# Editing a nanobody against a Xanthobacter solute-binding protein

The surface covered by this nanobody consisted of an exposed β-strand and a neighbouring helix on the solute-binding protein family 5 domain-containing protein of Xanthobacter autotrophicus. The strand offered backbone hydrogen bonds, and the helix presented hydrophobic side chains bordered by charged ones. Every structure and binding effect described here was computed, not measured.

Target sequence: MVQFEAHHQRLSREAPASSQGRVSEAKASGFAERAVEGVRVLTLRRDVTWTDGVQTAAIDALLIGPDASFSVVSDADDPADAQADFAQFLPRLIDLVLQTR

Starting nanobody: QVQLQESGGGLVQAGGSLRLSCAASGSITSTDLMGWYRQAPGKEREFVAGILRNGITLYADSVKGRFTISRDNAKNTVYLQMNSLKPEDTAVYYCAVLDLSDRLLSGRRLNEPSYWGQGTQVTVSS

The two are predicted to dock like this:
């Protein structure tokens, strides 16, 4: 939880340099944790402003199961779409995590 | 019916890079997860990375930050860029399609890939 939040805050601060100038600004927010069917689901919202003026959003997630952990990214131009896509697939991704050893 | 054709495996030194490709023939839907599993000698197949048609990506923790999956929807092709390779990445890598449609109708099918490729060997020497 703390490592997840700190890691993504650092990635957001470093995004202009690490993207070789293609990203003008990135912001990580909305850190949350919940349990779904025994899987820990850590999430954040990442907002990116690109140097051409385009803005995009993502949900970054870490799904922690008993035997496996997966990182998930749901990207969209609109943050509501990124969240809707993530929510639509989350139950299926939980099942995948639980079946993976 | 889907057939999967893999390419790009080989021998590389630790710290090196490889790029795997998997072209799918046939119909890939919005609920199909295309991706990669790997199997090291004496171990079971394990999930590596997957991508949905809408762009959602999923990575096993062991490869996050080193591997990148991407997709060309027009060609039904996925790519796995593998960087900073380690000897423990040595395995046969299998392209796979996992049907994530209605889990309530067939739980077994939701948890097992519907299609597998033939596999491609990746060997990382120290």
């Amino acid at each position: 939880m703390v490592q997840f939040e700190a890691h993504h805050q650092r990635l957001s601060r470093e995004a202009p340099a690490s993207s070789q100038g293609r990203v003008s600004e990135a912001k990580a927010s909305g850190f949350a944790e919940r349990a779904v069917e025994g899987v820990r689901v850590l999430t954040l919202r990442r907002d990116v402003t690109w140097t051409d003026g385009v803005q995009t959003a993502a949900i970054d997630a870490l799904l922690i199961g008993p035997d496996a952990s997966f990182s998930v990214v749901s990207d969209a131009d609109d943050p509501a779409d990124a969240q809707a896509d993530f929510a639509q697939f989350l139950p299926r991704l939980i099942d995948l995590v639980l079946q993976t050893r | 019916q889907v057939q999967l054709q893999e390419s790009g495996g080989g021998l590389v030194q630790a710290g090196g890079s490889l790029r795997l490709s998997c072209a799918a023939s046939g119909s890939i839907t919005s609920t199909d997860l295309m991706g990669w599993y790997r199997q090291a000698p004496g171990k079971e197949r394990e999930f590596v990375a997957g991508i949905l048609r809408n762009g959602i990506t999923l990575y096993a923790d062991s490869v996050k930050g080193r591997f990148t999956i991407s997709r060309d929807n027009a060609k039904n092709t996925v790519y796995l860029q593998m960087n900073s390779l380690k000897p423990e990445d040595t395995a046969v890598y299998y392209c796979a399609v996992l049907d994530l449609s209605d889990r309530l109708l067939s739980g077994r099918r939701l948890n097992e890939p519907s299609y597998w490729g033939q596999g491609t060997q990746v060997t990382v020497s120290s």

At the start, binder T57 and Y59 in CDR2 and framework D61 paired backbone to backbone with target V73, S71 and S69, respectively. Binder T31, L52 and I56 gathered around F89 on the target helix, while CDR3 reached R92, L96 and Q99 farther along it. Each mutant was made from, and compared with, the best design so far.

## S30Y+Y59F+G107D+L110G

This mutant was predicted to be neutral and was not kept. In CDR1, Y30 leaned on target F89, which serine had only grazed. Binder F59 retained the backbone bond to target S71, which needs no hydroxyl, and CDR3 gave up only a marginal contact with target D95. Elsewhere, binder L58 lost target F70, and D61 lost its backbone bond to target S69.

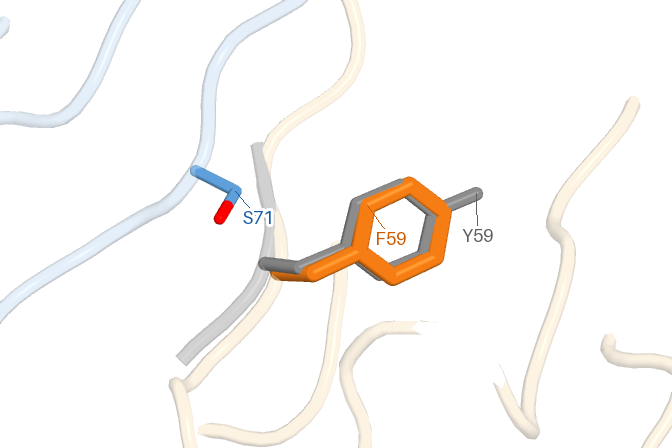
Y59F beside target S71, with the old side chain gray, the new one orange and the target blue. Only one of the repeated predictions is pictured each time, with dashes for its possible hydrogen bonds; the description keeps to bonds found in a majority of the models.

## L98F+L100F+G107R+L110I

Computed binding went down sharply with these CDR3 edits. Binder L98 and L100 had rested on target L96 and R92, but the mutant could not be placed reliably. The aromatic rings may have crowded the helix, although no edit was tested alone.

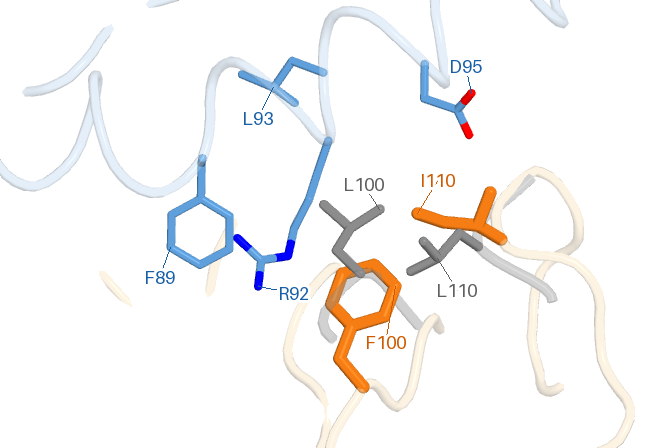
L110I and L100F laid onto the earlier pose, near target F89, R92, L93 and D95.

## I56S+D102N+G107S

This combination underperformed badly in silico, and its binding position was uncertain. Binder I56 had spanned strand and helix by touching target S74, D85 and F89, whereas the edited CDR3 residues had little or no contact. Shrinking that hydrophobic bridge to serine was a plausible cause.

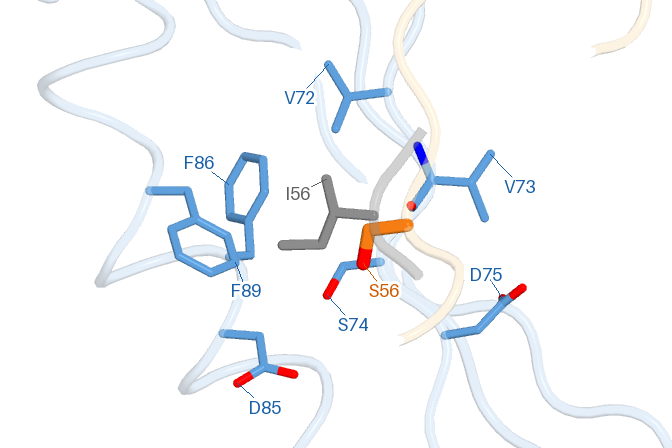
I56S among target V72, S74, D85, F86 and F89.

## L33E+I56R+Y59L+L98Q

These edits were predicted to be strongly deleterious, and no dependable complex emerged. Binder L33 in CDR1 had brushed target L96, L98 had lain against it, and I56 had covered target F89. Charged or polar replacements probably suited this greasy surface poorly, since burying them costs hydration.

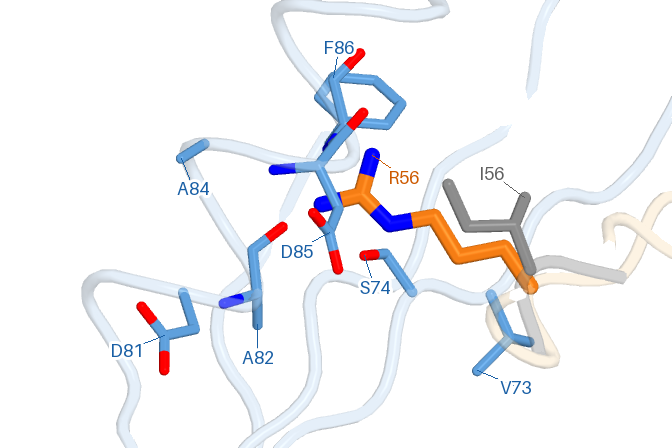
I56R laid onto the earlier pose, near target S74, D81, D85 and F86.

## L98V+R103G+G107S

Computed binding went down for this CDR3 mutant. Valine, one carbon shorter than leucine, no longer reached target L96, and G103 gave up arginine's faint contact with target D95. Position 107 stayed off the target, suggesting that lost contact with the helix mattered more.

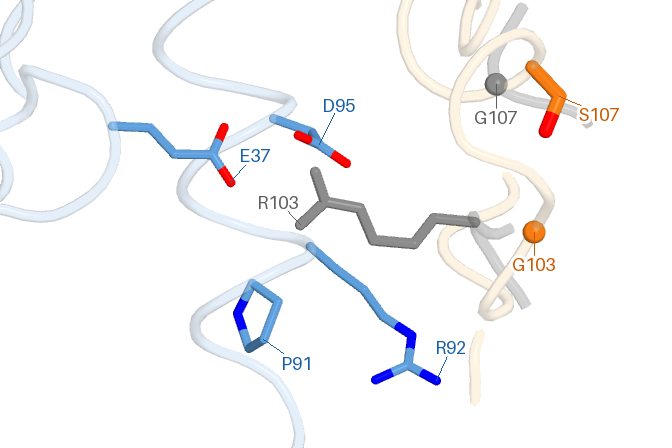
R103G and G107S with target E37, P91, R92 and D95.

## I56L+L98W+R103K+N111T

In silico, this mutant underperformed by a wide margin and had no trustworthy placement. L56 altered the branching of a side chain beside target F89, W98 added bulk where leucine had met target L96, and T111 replaced a contact with target Q99. Shape may have mattered as much as hydrophobicity.

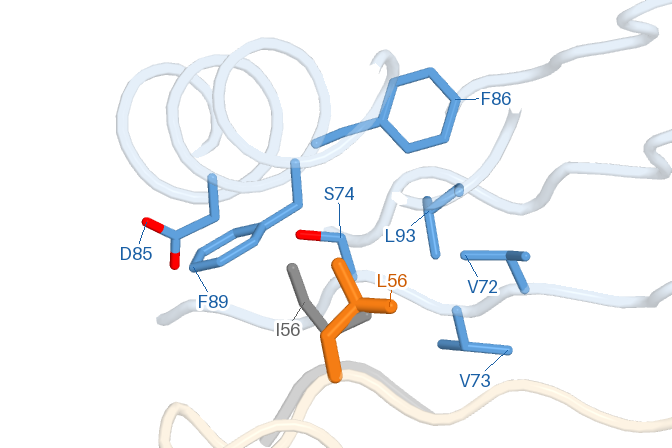
I56L among target V72, S74, D85, F89 and L93.

## T31V+L58I+S101P+R103S

A large drop in computed binding followed these edits, leaving the new contacts unknown. Binder T31 had touched target F89, and L58 had covered target F70 and V72. Proline restricts the backbone and might have distorted CDR3 near target R92, but the effects could not be separated.

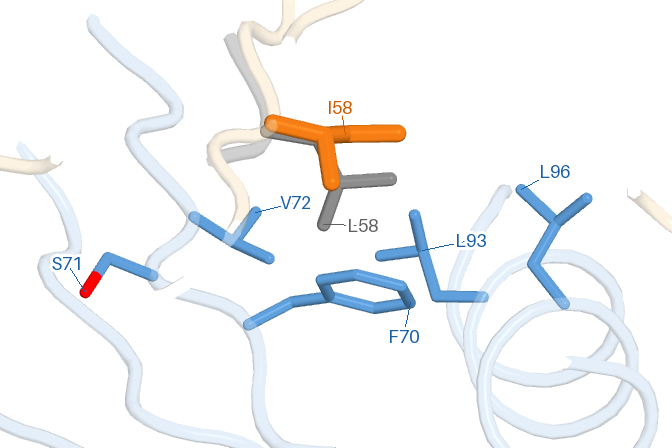
L58I near target F70, V72, L93 and L96.

## S30E+I56E+T57V+Y59R

This set was predicted to be highly deleterious and gave no credible docking. Binder positions 57 and 59 had bonded to the strand through their backbones. E56 was a likelier culprit, placing a negative charge where isoleucine had touched acidic D85 and aromatic F89 of the target.

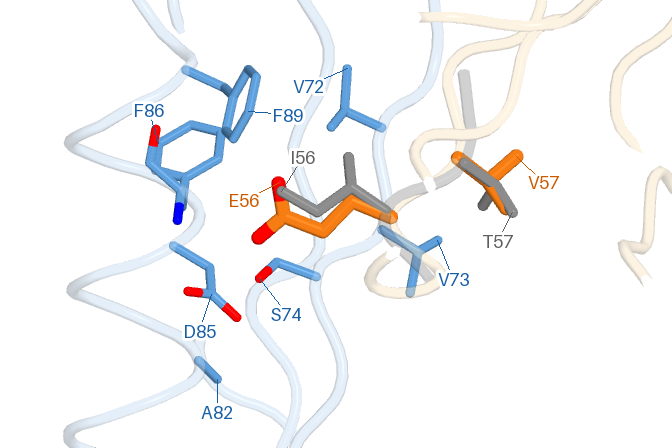
I56E and T57V laid onto the earlier pose, near target V73, S74, D85 and F89.

## L52Y+L58F+S101A

Computed binding fell steeply here, and the mutant's position was unresolved. In CDR2, L52 had fitted against target F89, and L58 against target F70 and V72. Larger, rigid rings may not have fitted those spaces.

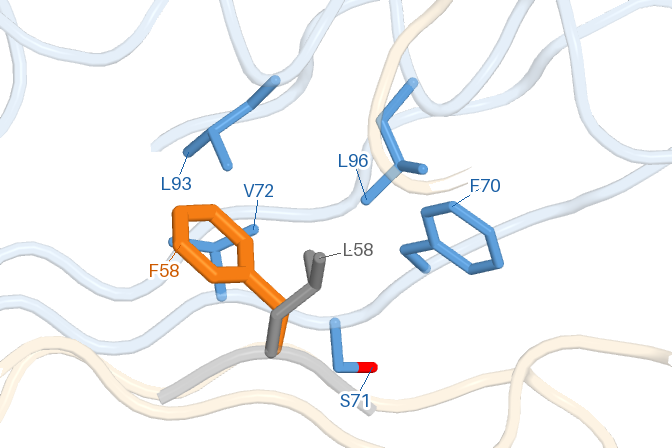
L58F laid onto the earlier pose, near target F70, V72, L93 and L96.

## T57A+L58I+L104R+N111D

This mutant outperformed the starting nanobody in silico and became the best design so far. Binder I58 kept target F70 and V72 and added L93, linking strand to helix, while A57 preserved the backbone bond to target V73. In CDR3, R104 made no lasting contact and D111 let go of target Q99. Binder D61 also lost its backbone bond to target S69.

The wider reach of I58 was a plausible source of the gain, although the same edit had not rescued T31V+L58I+S101P+R103S. All four edits were carried forward.

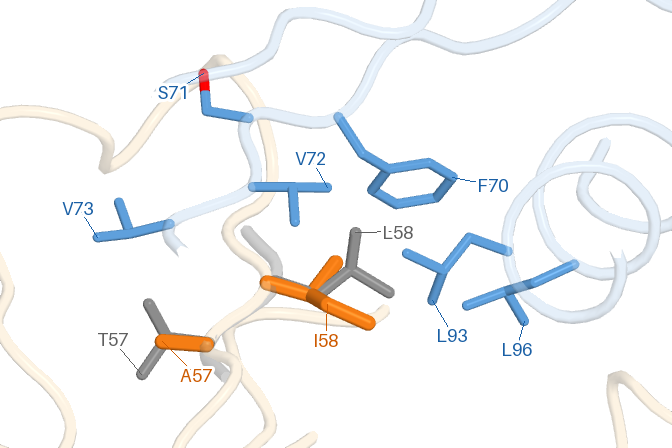
L58I and T57A with target F70, V72, V73 and L93.

## I56L+I58Q+Y59F+R103I

These edits were predicted to be severely deleterious, with no reliable bound structure. In the best design so far, binder R103 formed salt bridges with target E37 and D95, which isoleucine cannot do. Q58 also put a polar amide where isoleucine had met target F70, V72 and L93. Either change could have contributed, as could I56L.

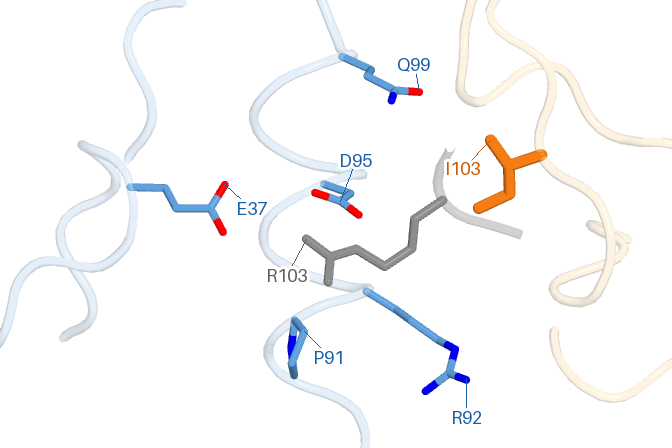
R103I laid onto the earlier pose, near target E37, P91 and D95.

## R109G+L110I+S114D

Computed binding went up, and these CDR3 edits were carried forward into the new best design so far. G109 removed a positive charge near target R101, probably easing repulsion. Binder L110 had lain on target D95 and Q99, whereas I110 settled against F70, L96 and T100, with a backbone hydrogen bond to T100. Position 114 remained off the interface.

Binder R104 took over the salt bridge to target D95 from R103, while F47 left target F70 and L100 lost its backbone bond to target R92. The gain may therefore have reflected a rearranged loop.

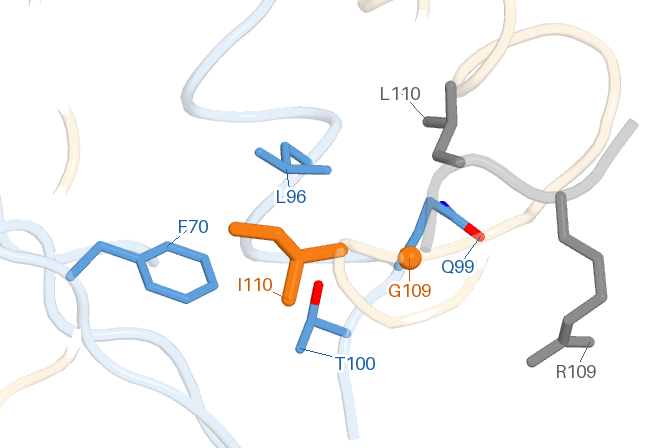
L110I and R109G near target F70, L96, Q99 and T100, with the old binder laid onto the new pose.

## R103M+R104Y+G107S

This mutant underperformed heavily in silico. Binder M103 kept target L96 and added contact with D95 and a backbone bond to Q99, but Y104 merely skimmed Q99 and S107 made no stable contact. Losing the salt bridge from R104 to target D95 probably outweighed the additions.

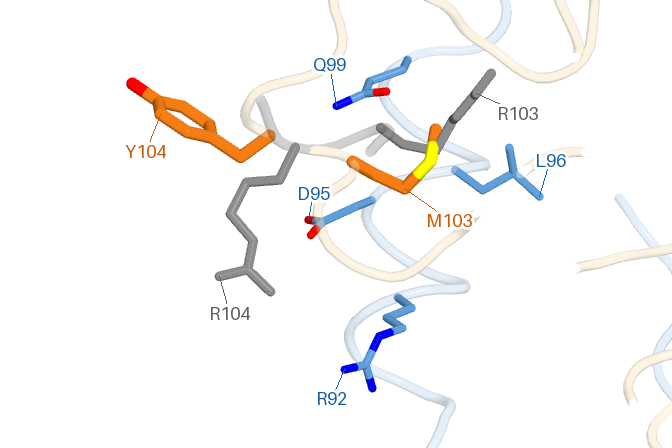
R103M and R104Y with target R92, D95, L96 and Q99.

## A57F+L100W+G109L

Computed binding was essentially unchanged, so these edits were not kept. Binder F57 added packing against target V73, and W100 extended leucine's coverage of target R92 and L96 to F89 and L93, while L109 stayed clear. The nanobody shifted, bringing its F47 onto target F70 and L96 but drawing I110 off F70 and T31 off R92. Gains and losses apparently cancelled.

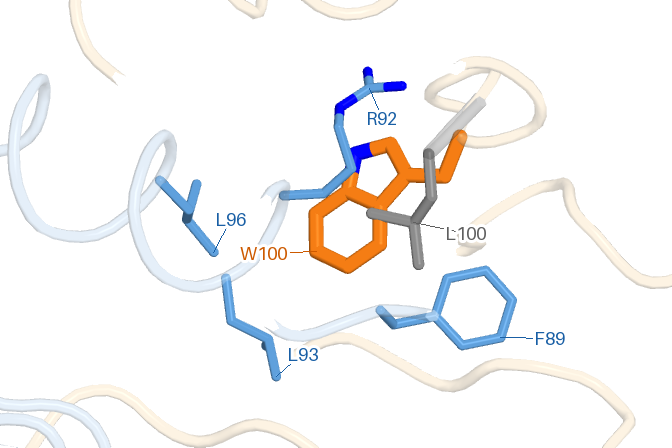
L100W near target F89, R92, L93 and L96, with the old binder laid onto the new pose.

## G55E+S101F+I110T

The prediction for this mutant was strongly deleterious, and its placement was doubtful. Threonine offered less hydrophobic surface where I110 had met target F70, L96 and T100. Binder G55 and S101 had only grazed target V73 and R92, but larger residues there might also have disturbed their loops.

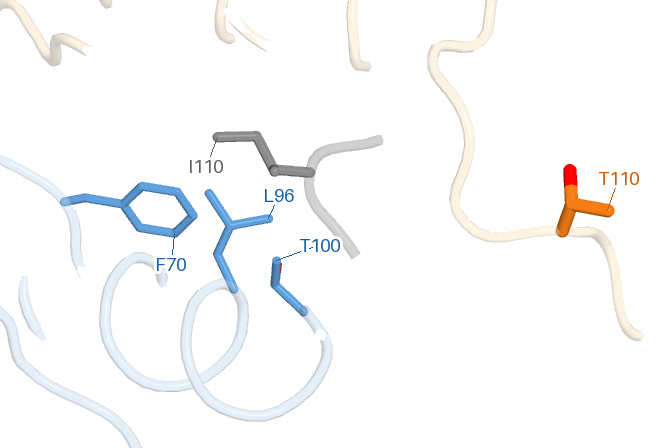
I110T laid onto the earlier pose, near target F70, L96 and T100.

## L98I+R103D+G107L

These edits sent computed binding far down, with no convincing complex. Binder R103 had rested on target L96, while L98 and G107 had only brushed the helix. Aspartate near target D95 may have been repelled, and leucine may have hindered a loop conformation open to glycine.

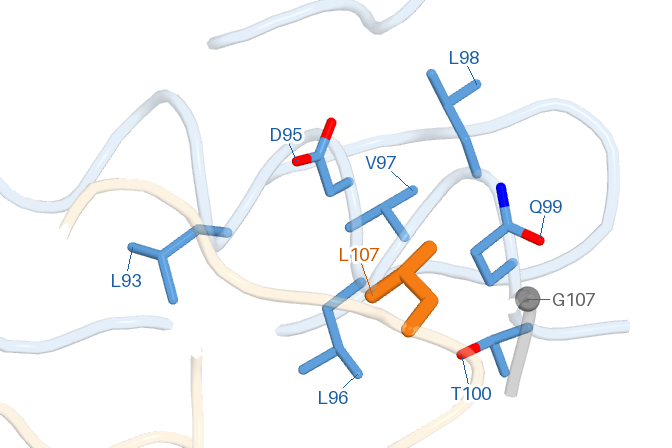
G107L laid onto the earlier pose, near target D95, L96, Q99 and T100.

## G55A+I56F+I110G

This combination greatly underperformed in silico. The nanobody moved: A55 gained a backbone bond to target D75, F56 added target V72, F86 and L93, and R53 formed a salt bridge with target D85. However, G110 lost isoleucine's hold on target F70, L96 and T100, and binder L100 left L96. Richer CDR2 contacts apparently could not replace the CDR3 anchor.

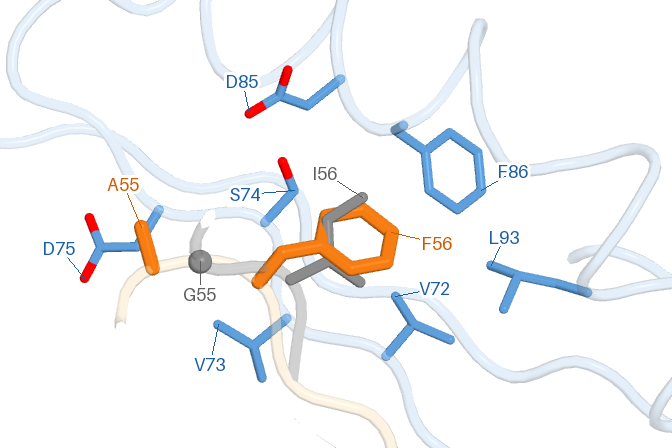
I56F and G55A with target V72, D75, D85, F86 and L93.

## S30V+N54M+I110Y

Computed binding went down markedly with this set. Binder V30 stayed peripheral, and M54 in CDR2 kept target D85 while adding F89. Y110 retained target L96 and T100 but lost F70 and the backbone bond to T100. A poorer fit there was plausible, though the contacts did not fully explain so large a drop.

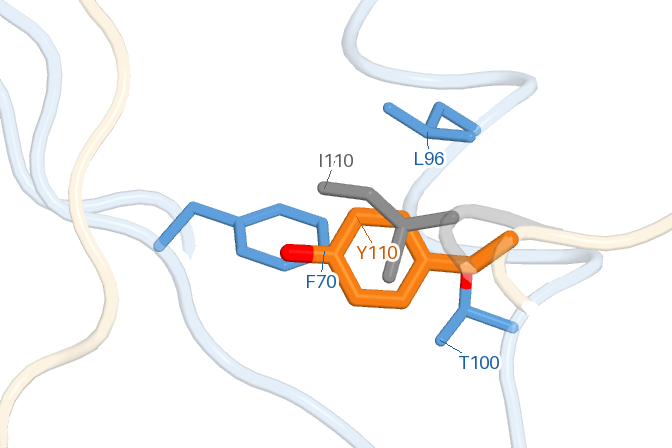
I110Y beside target F70, L96 and T100.

## The resulting design

The overall best carried T57A+L58I+L104R+R109G+L110I+N111D+S114D and far outperformed the starting nanobody in silico, with a confidently predicted interface.

Final sequence: QVQLQESGGGLVQAGGSLRLSCAASGSITSTDLMGWYRQAPGKEREFVAGILRNGIAIYADSVKGRFTISRDNAKNTVYLQMNSLKPEDTAVYYCAVLDLSDRRLSGRGIDEPDYWGQGTQVTVSS

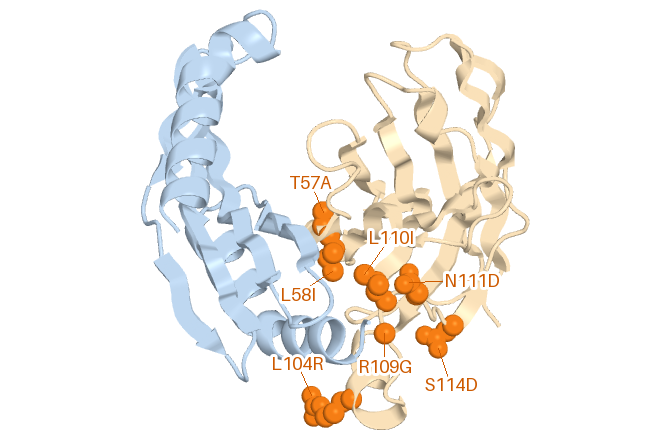
The final complex, with the target pale blue, the binder pale orange and side chains differing from the start as orange spheres.

## What this target wanted from a binder

Because edits always came in groups, preferences at single positions remained inferences. Along the strand, the predictions favored backbone pairing from binder positions 57 and 59 to target V73 and S71, with some freedom of side chain. Between strand and helix they favored medium-sized aliphatic residues: binder L52 and I56 on target F89, I58 on F70 and L93, and I110 on F70, L96 and T100. Position 110 had tolerated glycine at the start and appeared important only once CDR3 rearranged. Binder position 100 covered target R92 and L96 with either leucine or tryptophan.

At the rim, the predictions favored a binder arginine at 103 or 104 to pair with target D95, and no positive charge at 109 near target R101. They disfavored mutants that replaced binder I56 or L98, put polar groups on the hydrophobic patch, or gained contacts elsewhere at the expense of the I110 anchor.